Our target is a bacterial carboxymuconolactone decarboxylase-like domain-containing protein, or possibly one domain of it: MGEQTALNQKRMELLKKFRSAAPDFMAAEFGVLQKVYSEGALAVKVKRLMSLAIALRAGCINCILSQTQYALDAGATREEILETIEVVVAMSGTTGIAESLRVIEYLDEQGKL

And here is the nanobody we start from: QVQLVESGGGLVQAGDSLRLSCAASGRTFPPYYEGWFRQALGKEREFVAVINWNDGKTYYTDSVKGRFTISRDNAKNTVYLQMNSLKPEDTAVYYCARGYEIVYNLETLVRYMDYWGQGTQVTVSS

Computed backbone of the complex, before any changes:
């Protein structure tokens, strides 16, 4: 199992523990996510690519991995993910490249680079 | 922790019907998807039928459309799979599962299911 894939699986396992530890809080947060990631004026794919860009700008490892996978599941192509990275680099410079290497490794591990 | 318990499996003949039940217990809140997966001997676990708890929509893998029906009883915290016109190809261990990840690709849904039952065997003889 690749390193980034293993980190993403650990994120999912820890979320189960968090839901058990704080169910009312996590239910409220889950309600927000259900509203955001439904089809609306923006397609879910677009919202996931926006979320990936935000995660890359923030440098959040767990967010980068989860939003990359969510974008793939929403039908984002390799090319659409790379273009999203290009937007991040335009806004962030070299730090955008550095954070995006995690996306490159994750895609490579999934056989999608 | 959430516990999921399947029941209703068994040995039947081709053309018969079965109804599977999945009772959920423990401290939890409603999932995003809940439903049924199956694993035939020597094969990968595959999506069969799920309900989206947010909007109530149901989804089925192509090989069971028109034959299987998923439903839920919120008062009993139970999800059902009505399996009609069973075929030998339906032979598998059937698992219920709940997922809290917001995803739309049903082919990868098994990856996002957080809680699994222990499974119930369905065997369809020819």
């Amino acid at each position: 199992m690749g390193e980034q894939t293993a980190l993403n699986q650990k994120r999912m396992e820890l979320l189960k523990k968090f839901r058990s530890a704080a169910p009312d809080f996590m239910a409220a947060e889950f309600g927000v996510l259900q509203k955001v990631y439904s089809e609306g004026a923006l397609a879910v794919k677009v919202k996931r690519l926006m979320s990936l860009a935000i995660a890359l700008r923030a440098g959040c490892i767990n967010c980068i991995l989860s939003q990359t996978q969510y974008a793939l599941d929403a039908g984002a192509t390799r090319e659409e993910i790379l273009e999203t990275i290009e937007v991040v680099v335009a806004m962030s410079g070299t730090t955008g490249i550095a954070e995006s290497l995690r996306v490159i490794e994750y895609l490579d591990e999934q056989g999608k680079l | 922790q959430v516990q999921l318990v399947e029941s209703g499996g068994g040995l039947v003949q081709a053309g018969d019907s079965l109804r599977l039940s999945c009772a959920a217990s423990g401290r939890t809140f409603p999932p995003y998807y809940e439903g049924w997966f199956r694993q035939a001997l020597g094969k990968e676990r595959e999506f069969v039928a799920v309900i989206n708890w947010n909007d109530g929509k149901t989804y089925y893998t192509d090989s069971v459309k028109g034959r299987f029906t998923i439903s839920r009883d919120n008062a009993k915290n139970t999800v059902y799979l009505q399996m009609n016109s069973l075929k030998p190809e339906d032979t598998a261990v059937y698992y219920c599962a709940r997922g809290y990840e917001i995803v739309y690709n049903l082919e990868t849904l098994v990856r996002y299911m957080d809680y699994w039952g222990q499974g119930t065997q369905v065997t369809v003889s020819s």

The site is mostly helical. It takes in the target's Met12, Lys16 and Arg19, a largely hydrophobic stretch through Pro23, Met26, Ala27, Phe30 and Leu33, and then Gln34, Arg48, Gln69, Tyr70 and Asp73, with Tyr37 in a loop. Every structure and outcome here is a model's prediction, plausible but untested by experiment. Nanobody numbering simply runs along the chain, and each mutant is compared with the baseline, the best design so far. The starting design has no reliable placement on the target.

We begin with p.Pro30Ile in CDR1, plus p.Tyr100Phe and p.Arg111Lys in CDR3. Honestly, this mutant looks like a step backward in the prediction. The swaps free up the backbone, remove a hydroxyl and shorten a positive side chain, but neither design docks convincingly, so contacts can't tell us why.

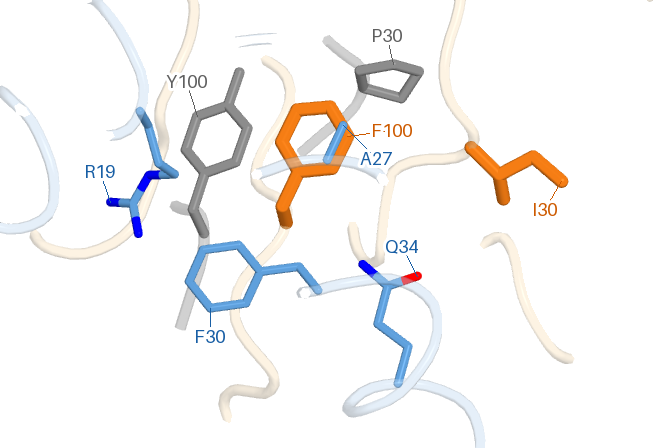
The p.Tyr100Phe and p.Pro30Ile swaps near target Arg19, Ala27, Phe30 and Gln34, with old side chains gray, new ones orange and target residues blue. Here and below, any dashes link polar atoms that lie close in one sampled model; some don't hold up in repeat predictions, and the text doesn't count them.

Next come p.Arg27Ile in CDR1 and p.Tyr104Arg in CDR3. Against the baseline, the computed outcome is negative for binding. We have effectively moved a positive charge between loops, and there is still no dependable interface to read.

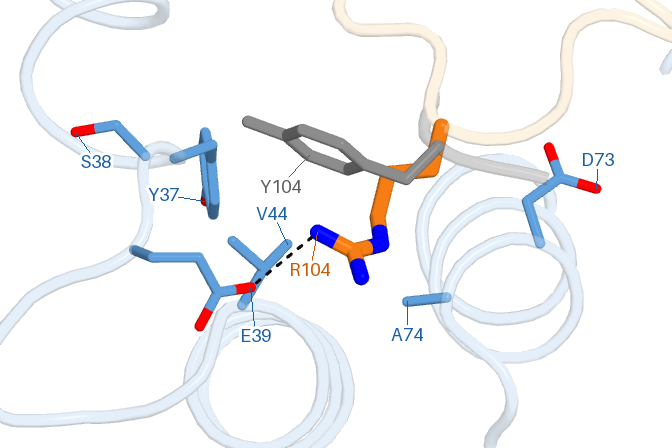
The p.Tyr104Arg swap near target Tyr37, Glu39, Val44 and Asp73.

With p.Pro31Ser in CDR1 and p.Asn105Met in CDR3, predicted binding trails the baseline. One position turns polar and the other greasy, and the placement remains too uncertain to explain the loss.

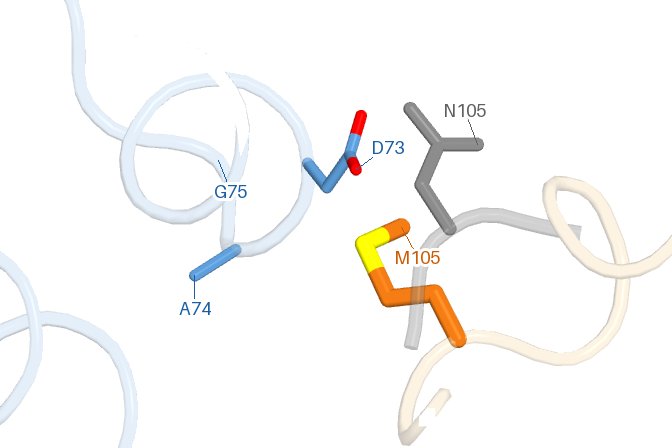
The p.Asn105Met swap near target Asp73, Ala74 and Gly75.

Now take p.Tyr112Pro, alone in CDR3. The modelled interaction is strengthened, and this becomes our baseline. The nanobody now has a credible pose, although the proline makes no consistent contact itself. Proline restricts the backbone, so it may help indirectly by shaping the loop.

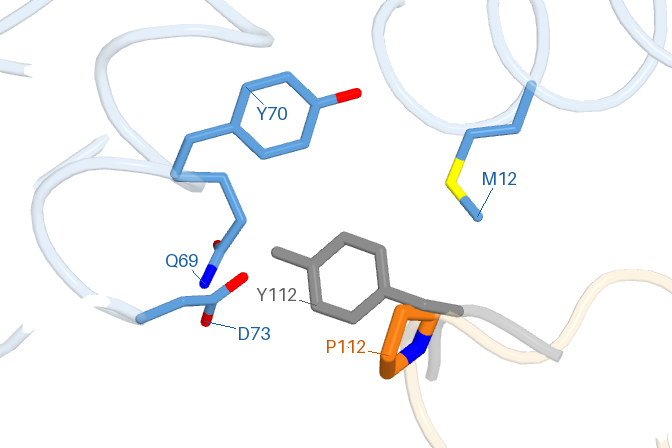
The p.Tyr112Pro swap near target Met12, Gln69, Tyr70 and Asp73.

On that background we have p.Phe29Tyr in CDR1 and p.Tyr100Trp. This mutant looks like a big step backward in the model. In the baseline, the nanobody's Phe29 lies against target Arg19, Pro23, Met26, Ala27 and Phe30, and its Tyr100 shares Arg19 and Phe30. Enlarge both rings and the pose becomes unreliable. Crowding is conceivable, but we can't blame either swap individually.

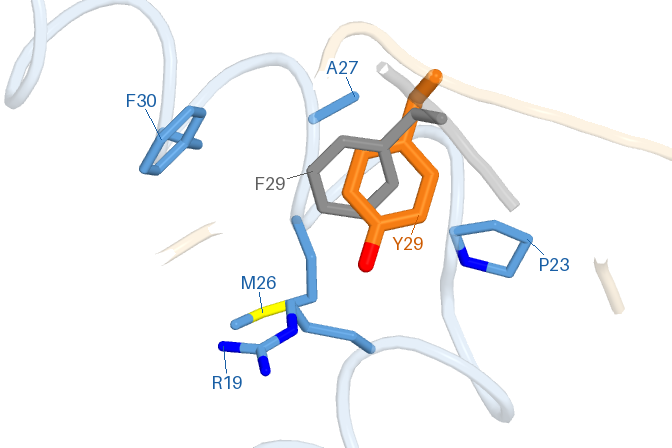
The p.Phe29Tyr swap near target Arg19, Pro23, Met26, Ala27 and Phe30.

Here are p.Phe29Tyr and p.Tyr100Trp again, joined by p.Ile102Val in CDR3. The computed outcome is strongly negative for binding. The baseline's Ile102 rests on target Phe30, Leu33 and Gln34, with a backbone hydrogen bond to Arg48. Trimming it by a carbon doesn't bring back a trustworthy pose.

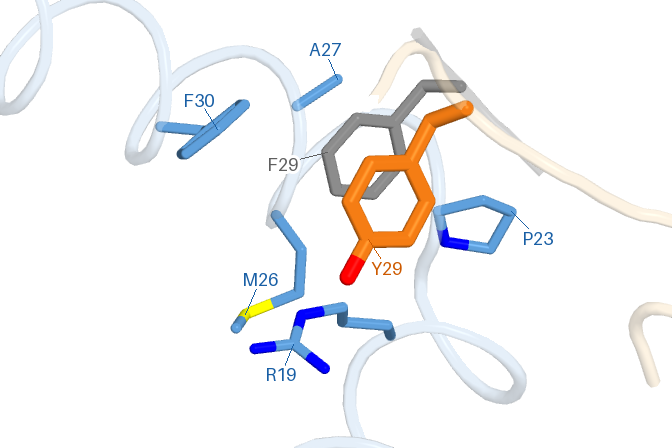
The p.Phe29Tyr swap, with the mutant laid onto the earlier design's pose, near target Arg19, Pro23, Met26, Ala27 and Phe30.

Now combine p.Phe29Tyr with p.Glu101Asp and p.Pro112Tyr in CDR3. Predicted binding surpasses the baseline, and we carry all three forward. Tyr29 keeps the old ring's packing and adds a hydrogen bond to target Arg19. Glu101 had a salt bridge to target Arg11 but sat near the like charge of Asp73. The shorter Asp101 gives up both and hydrogen-bonds to target Tyr70. The restored Tyr112 leans on and hydrogen-bonds to Asp73, although the nanobody's Arg111 loses its salt bridge there. We can't divide the credit, but proline at 112 is evidently dispensable in this setting.

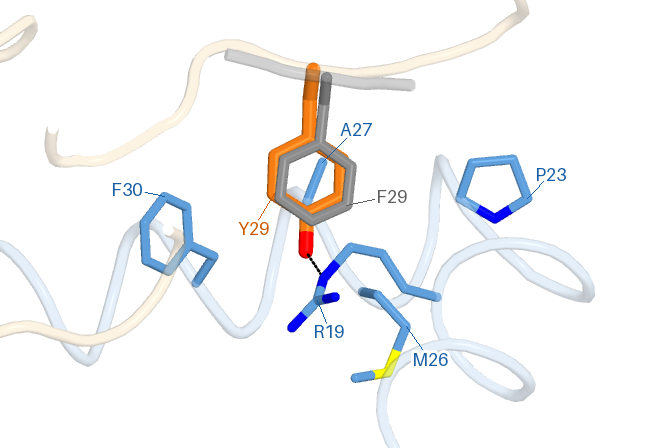
The p.Phe29Tyr swap beside target Arg19, Pro23, Met26, Ala27 and Phe30.

With p.Arg27Ser, p.Pro30Leu and p.Tyr100Gly, the predicted interaction is weakened. Serine loses Arg27's packing on target Pro23 and its salt bridge to Asp24. Glycine only grazes target Arg19, where a ring had covered Arg19 and Phe30. Leu30 does reach target Pro23, but the pose shifts, and Tyr29 loses its hydrogen bond and part of its packing. The new contacts apparently don't compensate.

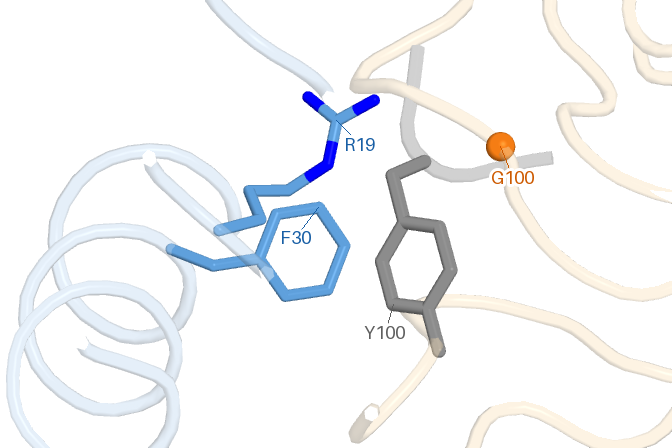
The p.Tyr100Gly swap near target Arg19 and Phe30.

Next are p.Arg27Leu, p.Ile102Leu and, in CDR3, p.Tyr115Arg. Honestly, the prediction looks like a major setback, with no dependable pose. Leucine can't make Arg27's salt bridge, and at 102 it branches differently where isoleucine fitted against target Phe30, Leu33, Gln34 and Tyr37. Tyr115 was hydrogen-bonded to target Arg19, so an arginine there might be repelled.

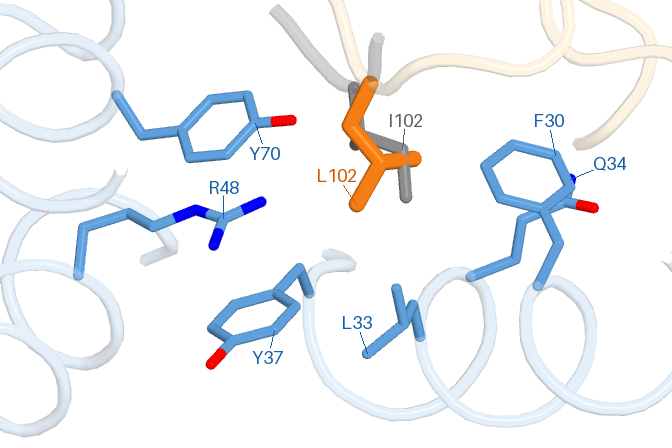
The p.Ile102Leu swap near target Phe30, Leu33, Gln34, Tyr37 and Arg48.

Then we have p.Arg27Asn, with p.Thr108Ser and p.Asp114Asn in CDR3. Computed binding comes out far below the baseline, and the placement is uncertain. Thr108 only brushed target Asp73, while Asp114 lay against Lys16 and hydrogen-bonded to it through the backbone. Neutralizing 27 and 114 may remove useful attraction to oppositely charged target residues.

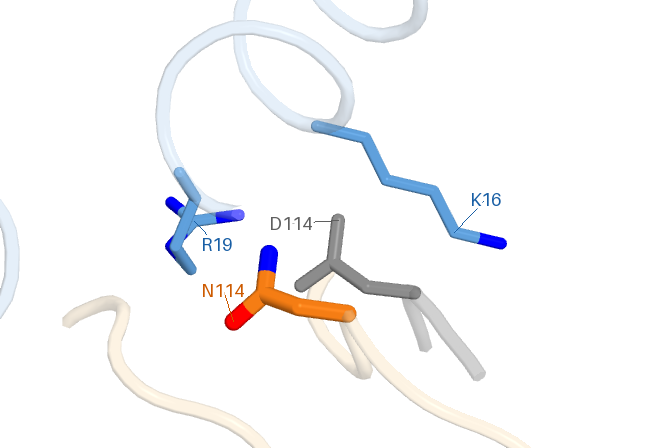
The p.Asp114Asn swap near target Lys16 and Arg19.

With p.Arg27Ala, p.Tyr112Phe and p.Asp114Thr, predicted binding trails the baseline by a long way. The same charges go, along with the Tyr112 hydroxyl that can bond to target Asp73. Any of these could contribute, and no credible pose survives to tell us.

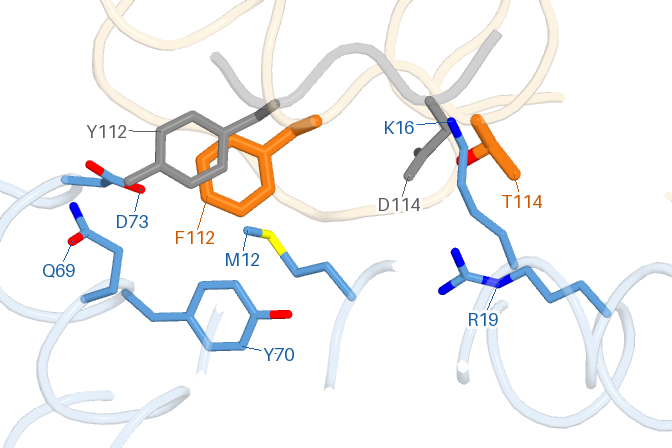
The p.Tyr112Phe and p.Asp114Thr swaps near target Met12, Lys16, Arg19, Tyr70 and Asp73.

Now consider p.Ile102Val with p.Asp114Glu. The modelled interaction is greatly strengthened, and this is the new baseline. Val102 lets go of target Phe30 but keeps Leu33, Gln34, Tyr37 and the backbone bond to Arg48. Glu114 holds on to target Lys16 and, being a carbon longer, reaches Arg19 for a salt bridge. The nanobody's Arg111 also regains its bridge to Asp73. That extra reach is an attractive explanation, though the swaps arrive together.

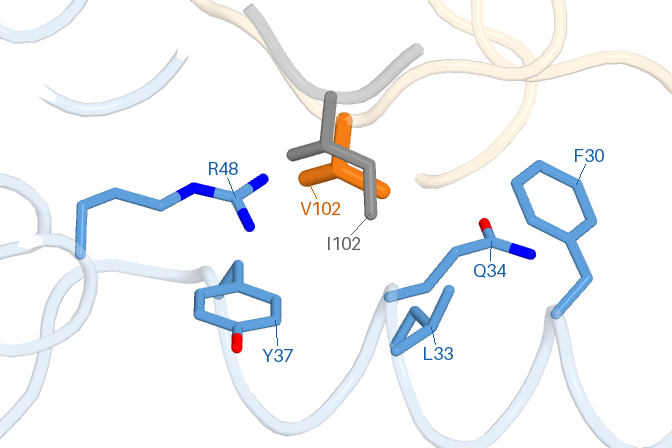
The p.Ile102Val swap near target Phe30, Leu33, Gln34, Tyr37 and Arg48.

Next is p.Asn54Gly in CDR2, with p.Tyr100Phe and p.Tyr104Gly. This mutant looks like a large step backward in the model. Asn54 hardly met target Gln34, and Phe100 keeps the packing on Arg19 and Phe30. The visible loss is at 104, where tyrosine lay on target Tyr37 and Val44 and bonded to the Tyr37 backbone. Glycine does none of that and may also loosen the loop.

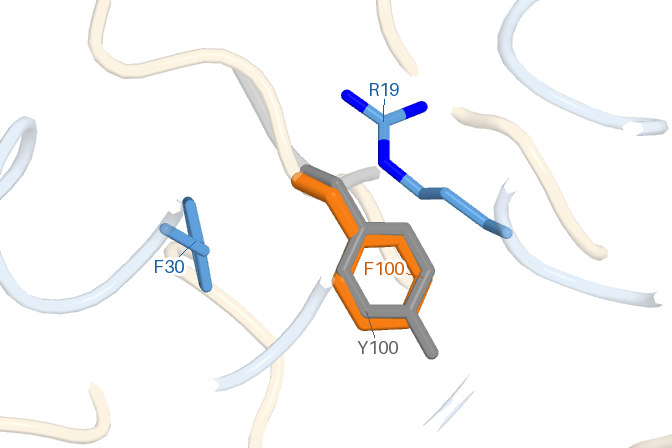
The p.Tyr100Phe swap near target Arg19 and Phe30.

Take p.Tyr29Ile and p.Pro31Tyr, both in CDR1. The computed outcome is heavily negative for binding. Tyr29 spanned the patch from target Arg19 to Phe30, whereas isoleucine touches only Pro23. Tyr31 merely skims target Phe30 and Gln34. My reading is that the patch suits a broad, flat ring, and one at 31 is no substitute.

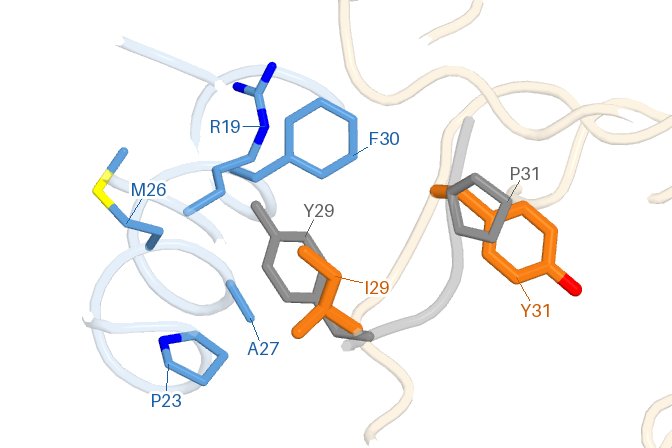
The p.Tyr29Ile and p.Pro31Tyr swaps near target Arg19, Pro23, Met26, Ala27 and Phe30.

With p.Arg27Gly, p.Tyr29Lys and p.Tyr112Phe, predicted binding falls far short of the baseline, and the pose is unreliable. Arg27 was only brushing target Pro23 by now. Likelier culprits are a lysine facing a hydrophobic patch beside target Arg19, and the missing hydroxyl near Asp73.

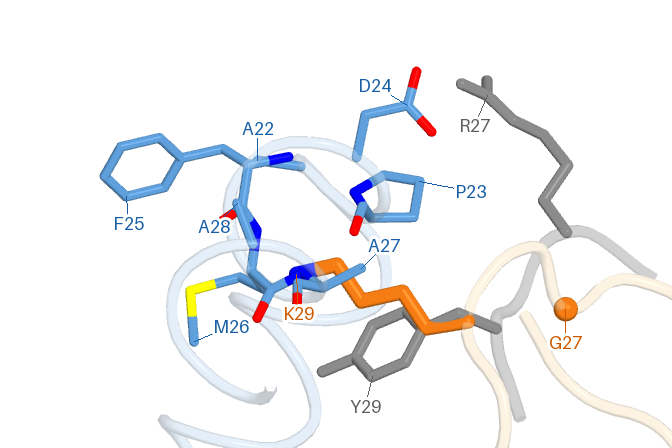
The p.Tyr29Lys and p.Arg27Gly swaps, with the mutant laid onto the earlier design's pose, near target Pro23, Asp24, Met26 and Ala27.

With p.Glu107Ala alone in CDR3, the predicted interaction is preserved. Neither side chain makes a lasting contact with the target, which fits the flat result. The baseline keeps its glutamate.

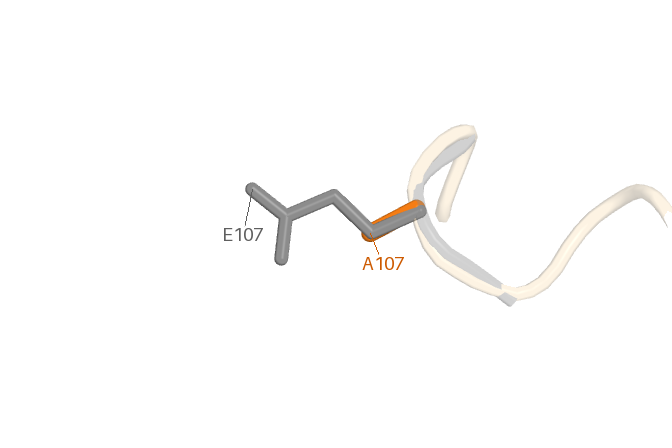
The p.Glu107Ala swap, with no target residue close enough to draw.

Now we have p.Tyr100Trp, p.Tyr104Asn and p.Thr108Val. Honestly, the prediction looks like an improvement, and we keep all three. Trp100 covers target Arg19 and Phe30, as tyrosine did. Asn104 just grazes target Tyr37, so a ring at 104 isn't essential. Val108 trades a hydrogen bond to target Asp73 for packing, while the nanobody's Asn105 picks up the Asp73 backbone. Tyr29 loses its hydrogen bond to Arg19, so the contacts don't fully explain the gain. Notice that tryptophan at 100 featured in two badly losing mutants, which suggests that its surroundings matter.

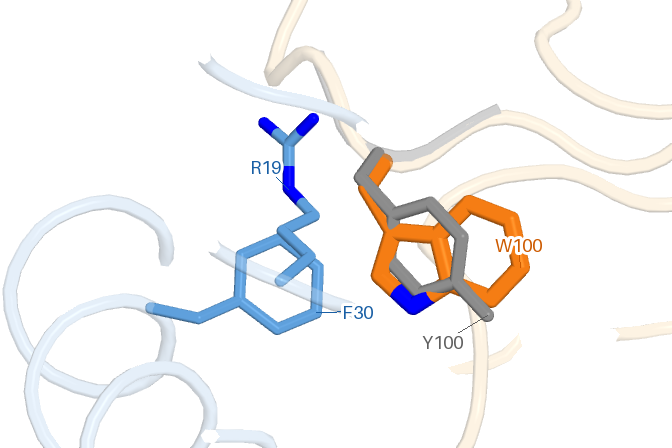
The p.Tyr100Trp swap near target Arg19 and Phe30.

Then come p.Pro31Phe, p.Asp101Asn and p.Tyr115Leu. Against the baseline, the computed outcome is sharply negative for binding. None of the new side chains holds a contact. Asp101's hydrogen bond to target Tyr70 goes, as does Tyr115's packing on Lys16. Even the unchanged Tyr29 comes away from target Arg19, Met26 and Phe30, suggesting that the disruption spreads across the interface.

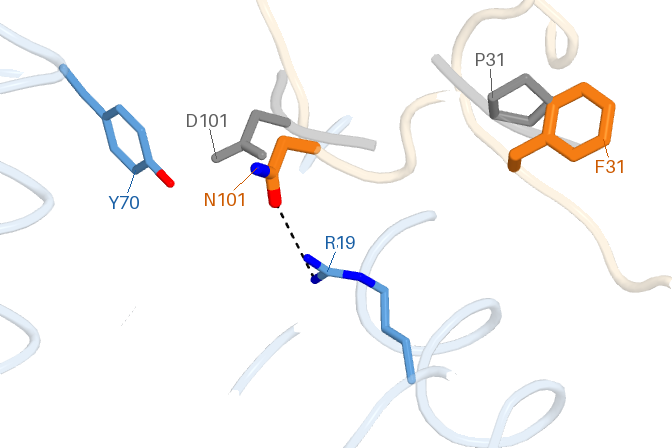
The p.Asp101Asn and p.Pro31Phe swaps near target Arg19 and Tyr70.

So the best design carries p.Phe29Tyr, p.Tyr100Trp, p.Glu101Asp, p.Ile102Val, p.Tyr104Asn, p.Thr108Val and p.Asp114Glu. It has a confidently modelled interface and is predicted to bind far better than the start: QVQLVESGGGLVQAGDSLRLSCAASGRTYPPYYEGWFRQALGKEREFVAVINWNDGKTYYTDSVKGRFTISRDNAKNTVYLQMNSLKPEDTAVYYCARGWDVVNNLEVLVRYMEYWGQGTQVTVSS

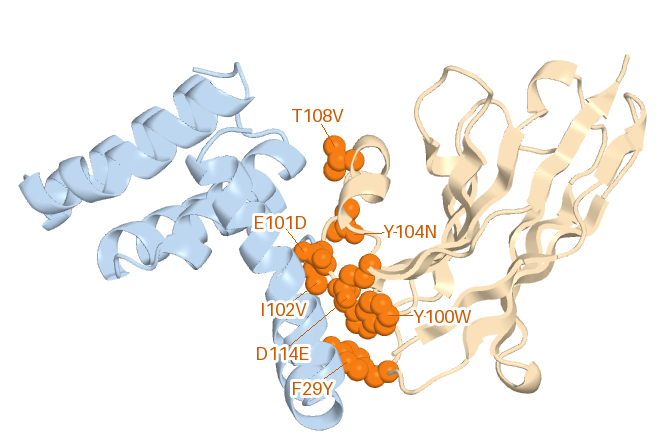
The whole final complex, with the target pale blue, the nanobody pale orange and side chains that differ from the start as orange spheres.

What does this target want? The predictions favor aromatic rings at nanobody positions 29 and 100, covering the surface from target Arg19 to Phe30. They favor a compact, branched hydrophobe at 102, against target Phe30, Leu33 and Gln34, with its backbone bonded to Arg48. Around that core, they favor Asp101 for target Tyr70, Arg111 and Tyr112 for target Asp73, and Glu114 and Tyr115 by target Lys16, with the glutamate long enough to reach Arg19. Position 107 appears tolerant.

They disfavor mutants that remove the ring at 29 or 115, put glycine at 100 or 104, neutralize 101 or 114, put phenylalanine at 112, or replace Arg27 or Pro31. Each of those swaps came with others, so treat them as warnings about combinations, and judge any swap together with its neighbors.